Single substitutions in a nanobody designed against a Methanobacterium ROK family protein

The starting design was a 113-residue nanobody, modelled with its CDR2 and CDR3 loops against a helix near the C terminus of a ROK family protein from Methanobacterium. All structures and effects on binding described here came from computation, and none was measured in an experiment. Residues are numbered sequentially along each chain, not by an antibody scheme.

Target sequence: MITVSIITRRLKEGKTYEDFRKAWYHTVGFGTSSKLYTALNVNDPREIVVMGFVESKMEEFMEGLEIDVKERLENPLNDIIEPEIGRKFGMIISEDDFSDEGVIEYKEPSINGKETDINAVYNDIAQVAELISKASAKRDRLK

Starting nanobody sequence: QVQLQESGGGLVQPGGSLRLSCAASGTPISTLGLGWYRQAPGKERELVASIYILGSTEYAESVEGRFTISRDNVKNTLYLQMNSLKPEDTAMYYCRDEMTGSWGQGTQVTVSS

The predicted pose of the binder on its target:
Amino acid sequence: MITVSIITRRLKEGKTYEDFRKAWYHTVGFGTSSKLYTALNVNDPREIVVMGFVESKMEEFMEGLEIDVKERLENPLNDIIEPEIGRKFGMIISEDDFSDEGVIEYKEPSINGKETDINAVYNDIAQVAELISKASAKRDRLK
Amino acid sequence: QVQLQESGGGLVQPGGSLRLSCAASGTPISTLGLGWYRQAPGKERELVASIYILGSTEYAESVEGRFTISRDNVKNTLYLQMNSLKPEDTAMYYCRDEMTGSWGQGTQVTVSS
Repeated sequence: MITVSIITRRLKEGKTYEDFRKAWYHTVGFGTSSKLYTALNVNDPREIVVMGFVESKMEEFMEGLEIDVKERLENPLNDIIEPEIGRKFGMIISEDDFSDEGVIEYKEPSINGKETDINAVYNDIAQVAELISKASAKRDRLK
Repeated sequence: QVQLQESGGGLVQPGGSLRLSCAASGTPISTLGLGWYRQAPGKERELVASIYILGSTEYAESVEGRFTISRDNVKNTLYLQMNSLKPEDTAMYYCRDEMTGSWGQGTQVTVSS
């Protein structure tokens, strides 16, 4: 399965992206396909947007969340960022590539060229949400 | 977007009981991991109890055996049943979406003789 996280954080006044990066940068890898994109909000460059895409089995996803919780506890961000954190999470249901020139033919939702079984996604959603909720609560309570 | 609204706080004598409610709107409560937190004057906000999407629960050591978290999916409402209340339970009580960190506005519980 592929999950997406979108985490928005705002730098405290006088803090820089470099301050954030040094504290945020992970010290332990997740052991799974994990690609993160860090962006600045073009309308508010003190807002940092981190988008993570994780491809894993459910057990590996749970282990990755534990690594992330431990990372934030050992390397807290509370002196660098404002306390309000935006969090959105999802499960990827379709990968679409519109990079080729010309007319695009409609295709049903697919991942790695395989048509998506939406019922399988719904069966996993509750467990993914459970694991994320527990991890988010653990991170926030240990401040 | 979920909206959370607490109610059921009040003044109660030591040893008494209260039931707090947290009404959720905009999303079915069965899809949410939810928690009750409290903040006493001059103290940090602390966990009281959580209930997660698959029904597992967590309790702070100080309230275990006295407090019960539950939910009613028909009424879309989270509950905290508080029994054997002590003066130390005096605080503002908040419900929270554990995934996103969204808070309700709080309800005051005061335990005094």

In CDR2, Tyr52, Ile53, Leu54 and Ser56 gathered around target Glu130, while Glu58 formed a salt bridge with target Arg141 farther along the helix. Framework Leu47 rested against the same arginine. In CDR3, Arg96 paired with target Asp140, Glu98 lay over target Ala137, and Met99 reached a largely nonpolar patch where the helix meets a strand. Each variant carried one substitution in the best design so far, called the template, and was compared with it.

The first substitution, S50Q, lengthened a CDR2 serine that only grazed target Arg141. The variant ranked far lower than the template. It had no reliable docked position, so its contacts could not be interpreted, but there may have been too little room for glutamine beside the helix.

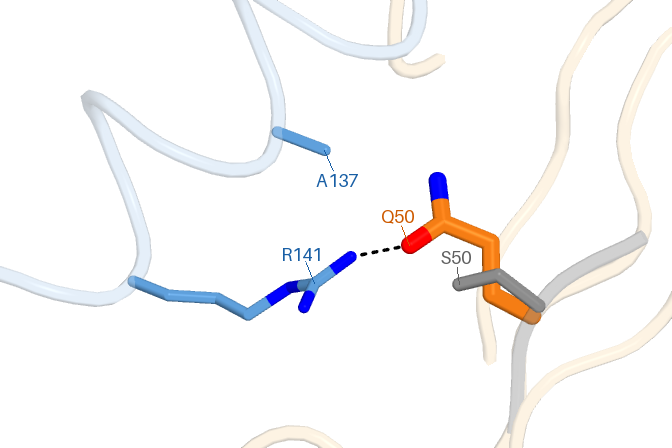
S50Q near target Ala137 and Arg141, with the old side chain in gray, the new one in orange and target residues in blue. Throughout, dashed lines are the polar contacts of just the one model drawn; the description keeps to bonds found in a majority of the models.

In CDR3, G101R put arginine in place of a glycine that made marginal contact with target Arg87. Computed binding went down sharply, and the placement of the nanobody became uncertain. A bulky cation beside a target arginine could bring both crowding and repulsion, and the loop may also have needed the flexibility of glycine.

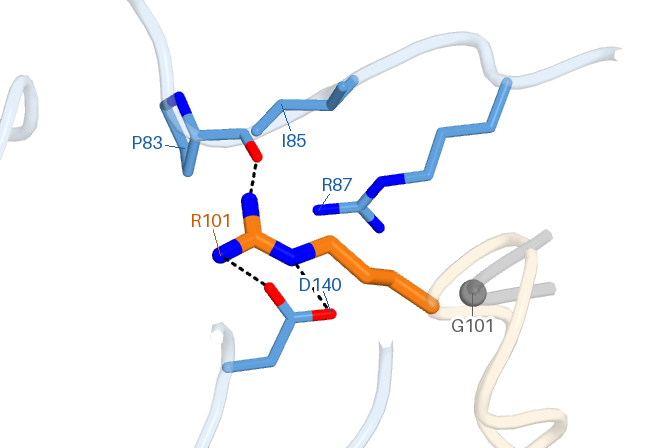
G101R, shown with target Pro83, Ile85, Arg87 and Asp140.

S56G removed the side chain of a CDR2 serine that hydrogen-bonded to target Glu130 and Lys134. The modelled interface deteriorated greatly, and no dependable arrangement of the complex emerged. Loss of the hydroxyl group is a plausible cause, as is a looser backbone.

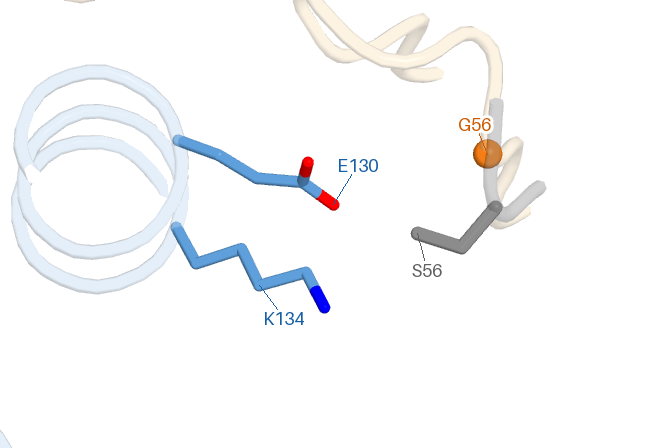
S56G beside target Glu130 and Lys134.

Gly33 in CDR1, which just brushed target Ser133, was given a branched side chain by G33L. This was computed to be strongly unfavorable. With no trustworthy structure to inspect, one can only suggest that leucine obstructed the approach of the helix or disturbed the neighboring loops.

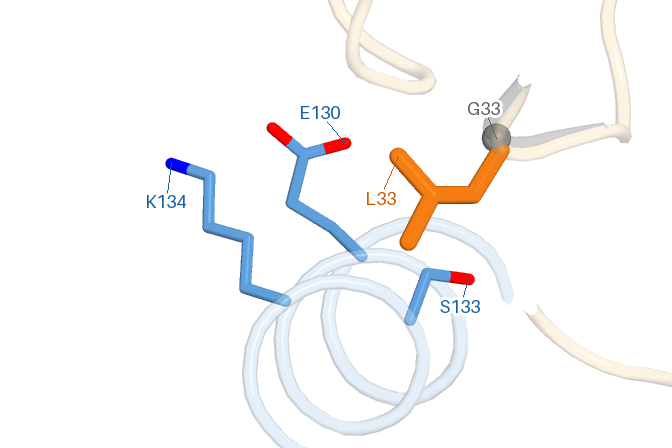
G33L overlaid on the template's pose, with target Glu130, Ser133 and Lys134.

E98R reversed the charge of the CDR3 glutamate lying against target Ala137. The variant ranked far below the template and could not be docked with confidence. Arginine may have been too long for the site, or poorly suited to a surface that already carried the positive charges of target Arg87 and Arg141.

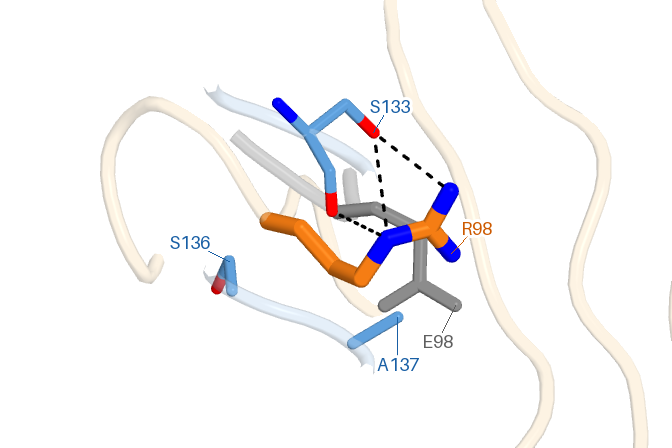
E98R with target Ser133, Ser136 and Ala137.

M99Y introduced an aromatic ring where the CDR3 methionine nestled among target Phe89, Ala129, Ile132 and Ser133. Computed binding fell steeply, leaving no well-defined binding mode. Methionine can bend to follow an irregular surface, and the rigid, polar-tipped tyrosine probably could not reproduce that fit.

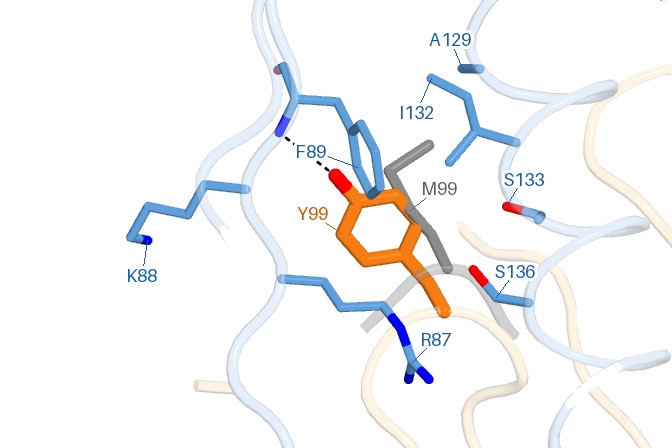
M99Y among target Arg87, Lys88, Phe89, Ala129, Ile132, Ser133 and Ser136.

S56Y exchanged the CDR2 serine that bonded to target Glu130 and Lys134 for a much larger hydroxyl-bearing residue. The substitution was computed to be highly unfavorable, and the orientation of the nanobody was unresolved. Taken with S56G, this suggested that the position needed a hydroxyl close to the backbone, which neither glycine nor tyrosine supplies.

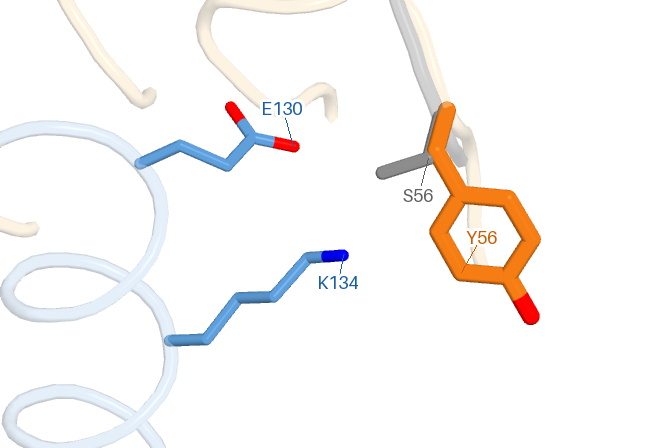
S56Y superimposed on the template's pose, next to target Glu130 and Lys134.

R96I replaced a CDR3 arginine that lay against target Asp140 and formed a salt bridge with it, while also sitting near the like charge of target Arg87. The modelled interface deteriorated severely, and no credible complex was obtained. The salt bridge was probably worth more than any relief from repulsion, since isoleucine offers a carboxylate no polar partner.

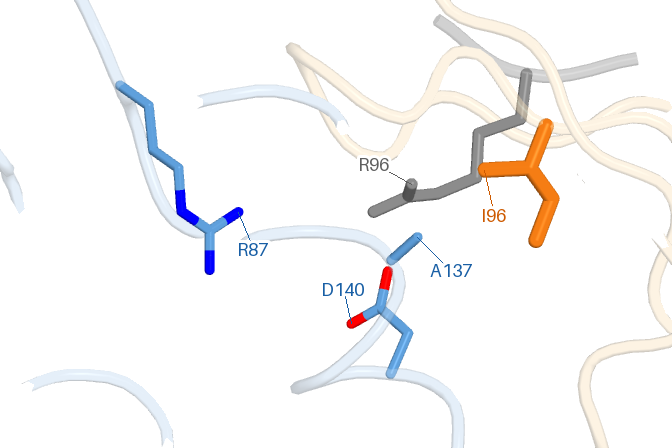
R96I with target Arg87, Ala137 and Asp140.

M99V shortened the CDR3 side chain that contacted target Phe89, Ala129, Ile132 and Ser133, while keeping it nonpolar. This variant ranked much lower, and its position on the target was unreliable. Because valine and tyrosine both fared poorly, the patch appeared to call for the reach and flexibility of methionine as well as hydrophobicity.

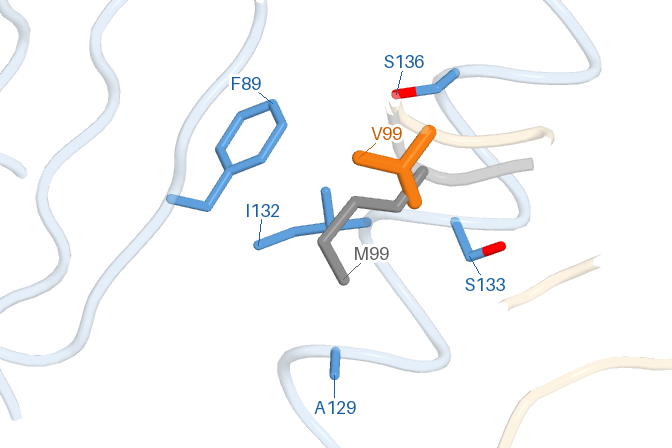
M99V facing target Phe89, Ala129, Ile132, Ser133 and Ser136.

The CDR2 tyrosine spread across target Glu130, Ser133 and Lys134 was changed to lysine in Y52K. Computed binding dropped by a wide margin, and the model gave no convincing placement. Lysine could in principle pair with the glutamate, but it lacks the broad face of a ring and would sit near target Lys134, and either drawback may have mattered.

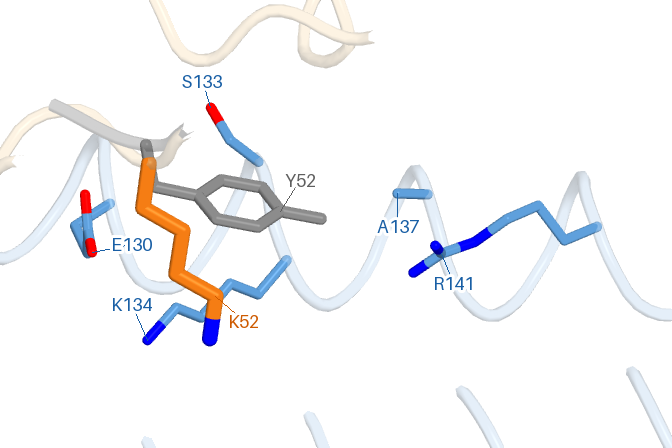
Y52K laid onto the template's pose, with target Glu130, Ser133, Lys134, Ala137 and Arg141.

I53H altered a CDR2 isoleucine that touched target Ala126 and Ala129 and hydrogen-bonded through its backbone to target Glu130. The modelled interface improved greatly, and this variant became the template. His53 gave up the contact with Ala126 but kept the other interactions, and it also lay against Glu130 and formed a hydrogen bond to that residue's backbone. Next to it, nanobody Leu54 gained contact with target Ala126 and Gln127. The benefit probably came from a ring able both to pack and to hydrogen-bond, together with closer seating of the loop on the helix.

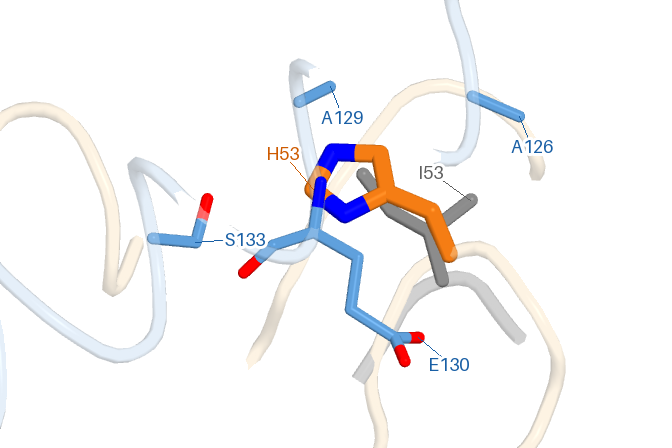
I53H with target Ala126, Ala129, Glu130 and Ser133.

E98L removed the charge from CDR3 Glu98, which in the new template touched target Ala137 and formed a salt bridge with target Arg141. Computed binding went up, and the substitution was carried forward with I53H. Leu98 rested on target Ser133, and its backbone hydrogen-bonded to target Ser136. In the framework, Tyr37 gained packing and a hydrogen bond with target Asp140, and Leu47 met target Ala137. The salt bridge was lost, as were hydrogen bonds from nanobody Tyr37 and Tyr52 to target Arg141 and from nanobody Ser56 to target Glu130. An uncharged side chain may have let the nanobody settle against these small helix residues well enough to outweigh the losses.

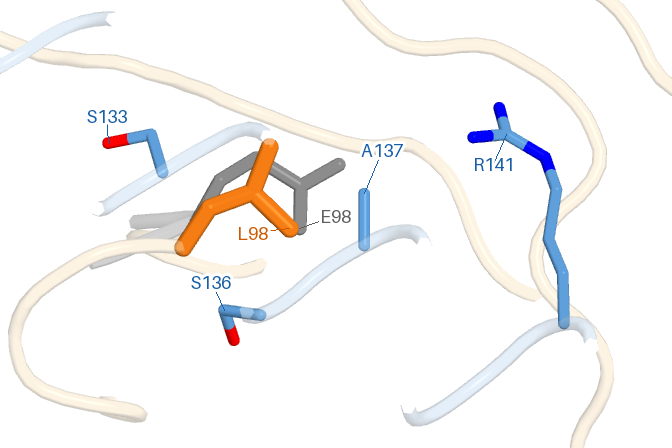
E98L alongside target Ser133, Ser136, Ala137 and Arg141.

T100I made a CDR3 threonine nonpolar at a point where it only skimmed target Ile85 and Arg87. Computed binding was essentially unchanged, and the template was retained. Ile100 made only glancing contact with target Arg87, while nanobody Leu54 lost its contact with target Ala126. The position seemed too peripheral for this exchange to matter.

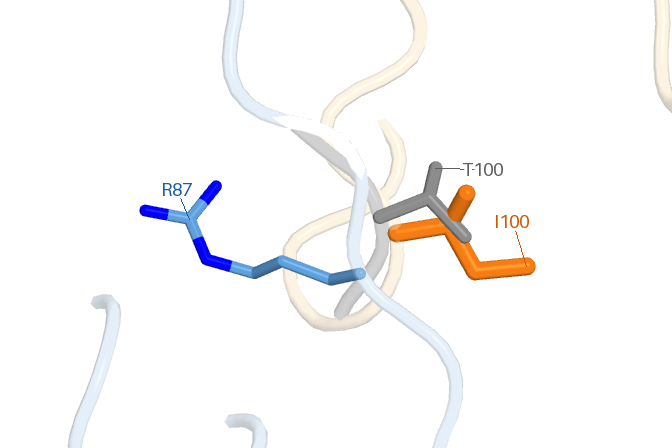
T100I near target Arg87.

S50E placed a carboxylate at CDR2 Ser50, which by this stage hydrogen-bonded to target Arg141. The variant ranked far lower than the template. Glu50 did form a salt bridge with the arginine, but framework Tyr37 lost its hydrogen bond and packing with target Asp140, and framework Leu47 parted from target Ala137. Since neutral glutamine had also been unfavorable here, size was the likelier problem. A longer side chain may have held the framework away from the helix, at a cost that charge pairing could not repay.

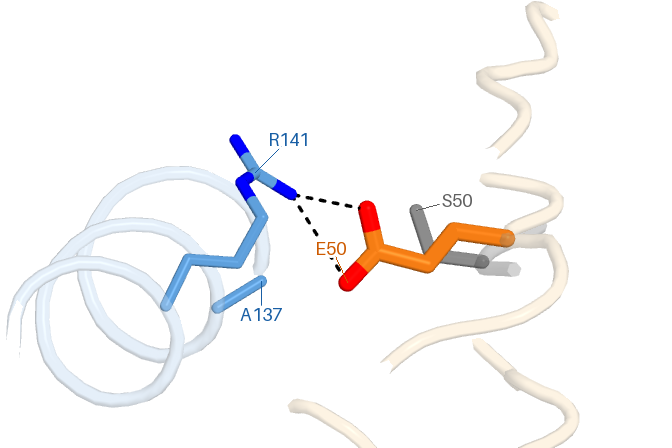
S50E with target Ala137 and Arg141.

L98D put a short acidic residue in place of the CDR3 leucine that contacted target Ser133 and bonded through its backbone to target Ser136. The modelled interface deteriorated, so leucine was kept. Asp98 touched target Ser133 and Ala137 but lacked the backbone hydrogen bond. In CDR2, His53 reached target Ala126 and Ser56 regained its bond to target Glu130, whereas the framework contacts of Tyr37 with target Asp140 and Leu47 with target Ala137 disappeared. This partly reversed the changes seen with E98L and, together with E98R, suggested that a nonpolar residue suited the position better than either charge.

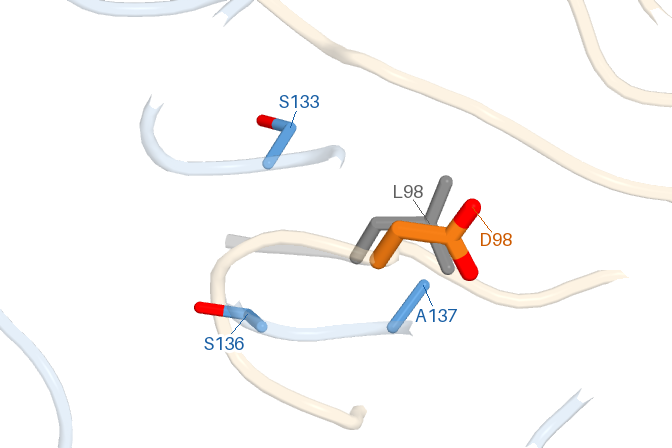
L98D beside target Ser133, Ser136 and Ala137.

L54F enlarged the CDR2 leucine that lay on target Ala126, Gln127 and Glu130 and made a backbone hydrogen bond to Glu130. The substitution was computed to be favorable and was adopted. Phe54 had the same partners and the same hydrogen bond, so the contacts alone did not explain the gain. The flat ring may simply have covered that part of the helix more fully.

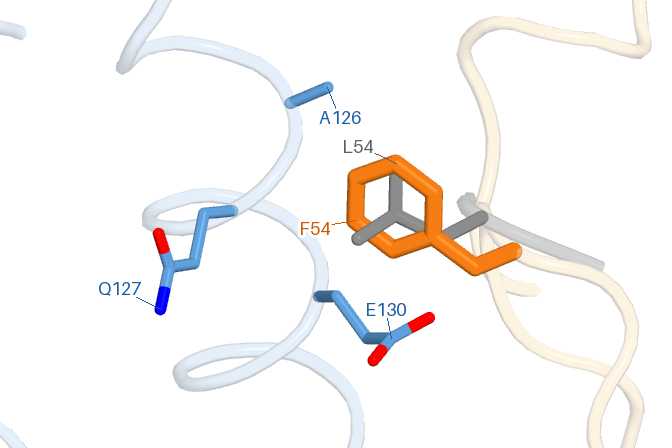
L54F with target Ala126, Gln127 and Glu130.

The best design overall combined I53H, L54F and E98L. It ranked far higher than the starting nanobody, and its interface was predicted with confidence.

Final nanobody sequence: QVQLQESGGGLVQPGGSLRLSCAASGTPISTLGLGWYRQAPGKERELVASIYHFGSTEYAESVEGRFTISRDNVKNTLYLQMNSLKPEDTAMYYCRDLMTGSWGQGTQVTVSS

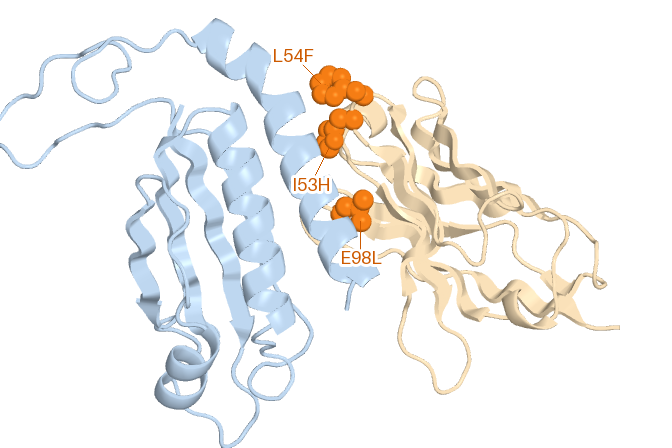
The whole final complex, with the target in pale blue, the nanobody in pale orange and the side chains changed by I53H, L54F and E98L as orange spheres.

Overall, the predictions favored a binder that followed the target helix from Ala126 to Arg141. Around target Glu130, they favored ring-bearing CDR2 residues (Tyr52, His53 and Phe54), backbone hydrogen bonds from positions 53 and 54, and a small hydroxyl side chain at position 56. In CDR3, they favored nonpolar leucine at position 98 against target Ser133, and flexible methionine at position 99 against target Phe89, Ala129 and Ile132. At the far end of the site, the best model paired nanobody Arg96 and Tyr37 with target Asp140, nanobody Glu58 with target Arg141, and nanobody Leu47 with target Ala137, although of these nanobody residues only Arg96 was varied.

The predictions disfavored bulky replacements for nanobody Gly33 and Gly101, longer side chains at Ser50, lysine at position 52, glycine or tyrosine at position 56, loss of the Arg96 salt bridge, a charge at position 98, and valine or tyrosine at position 99. Position 100 was indifferent to the one substitution tried. At positions 50 and 98, a side chain that fitted against the helix appeared to count for more in computed binding than an extra salt bridge to target Arg141.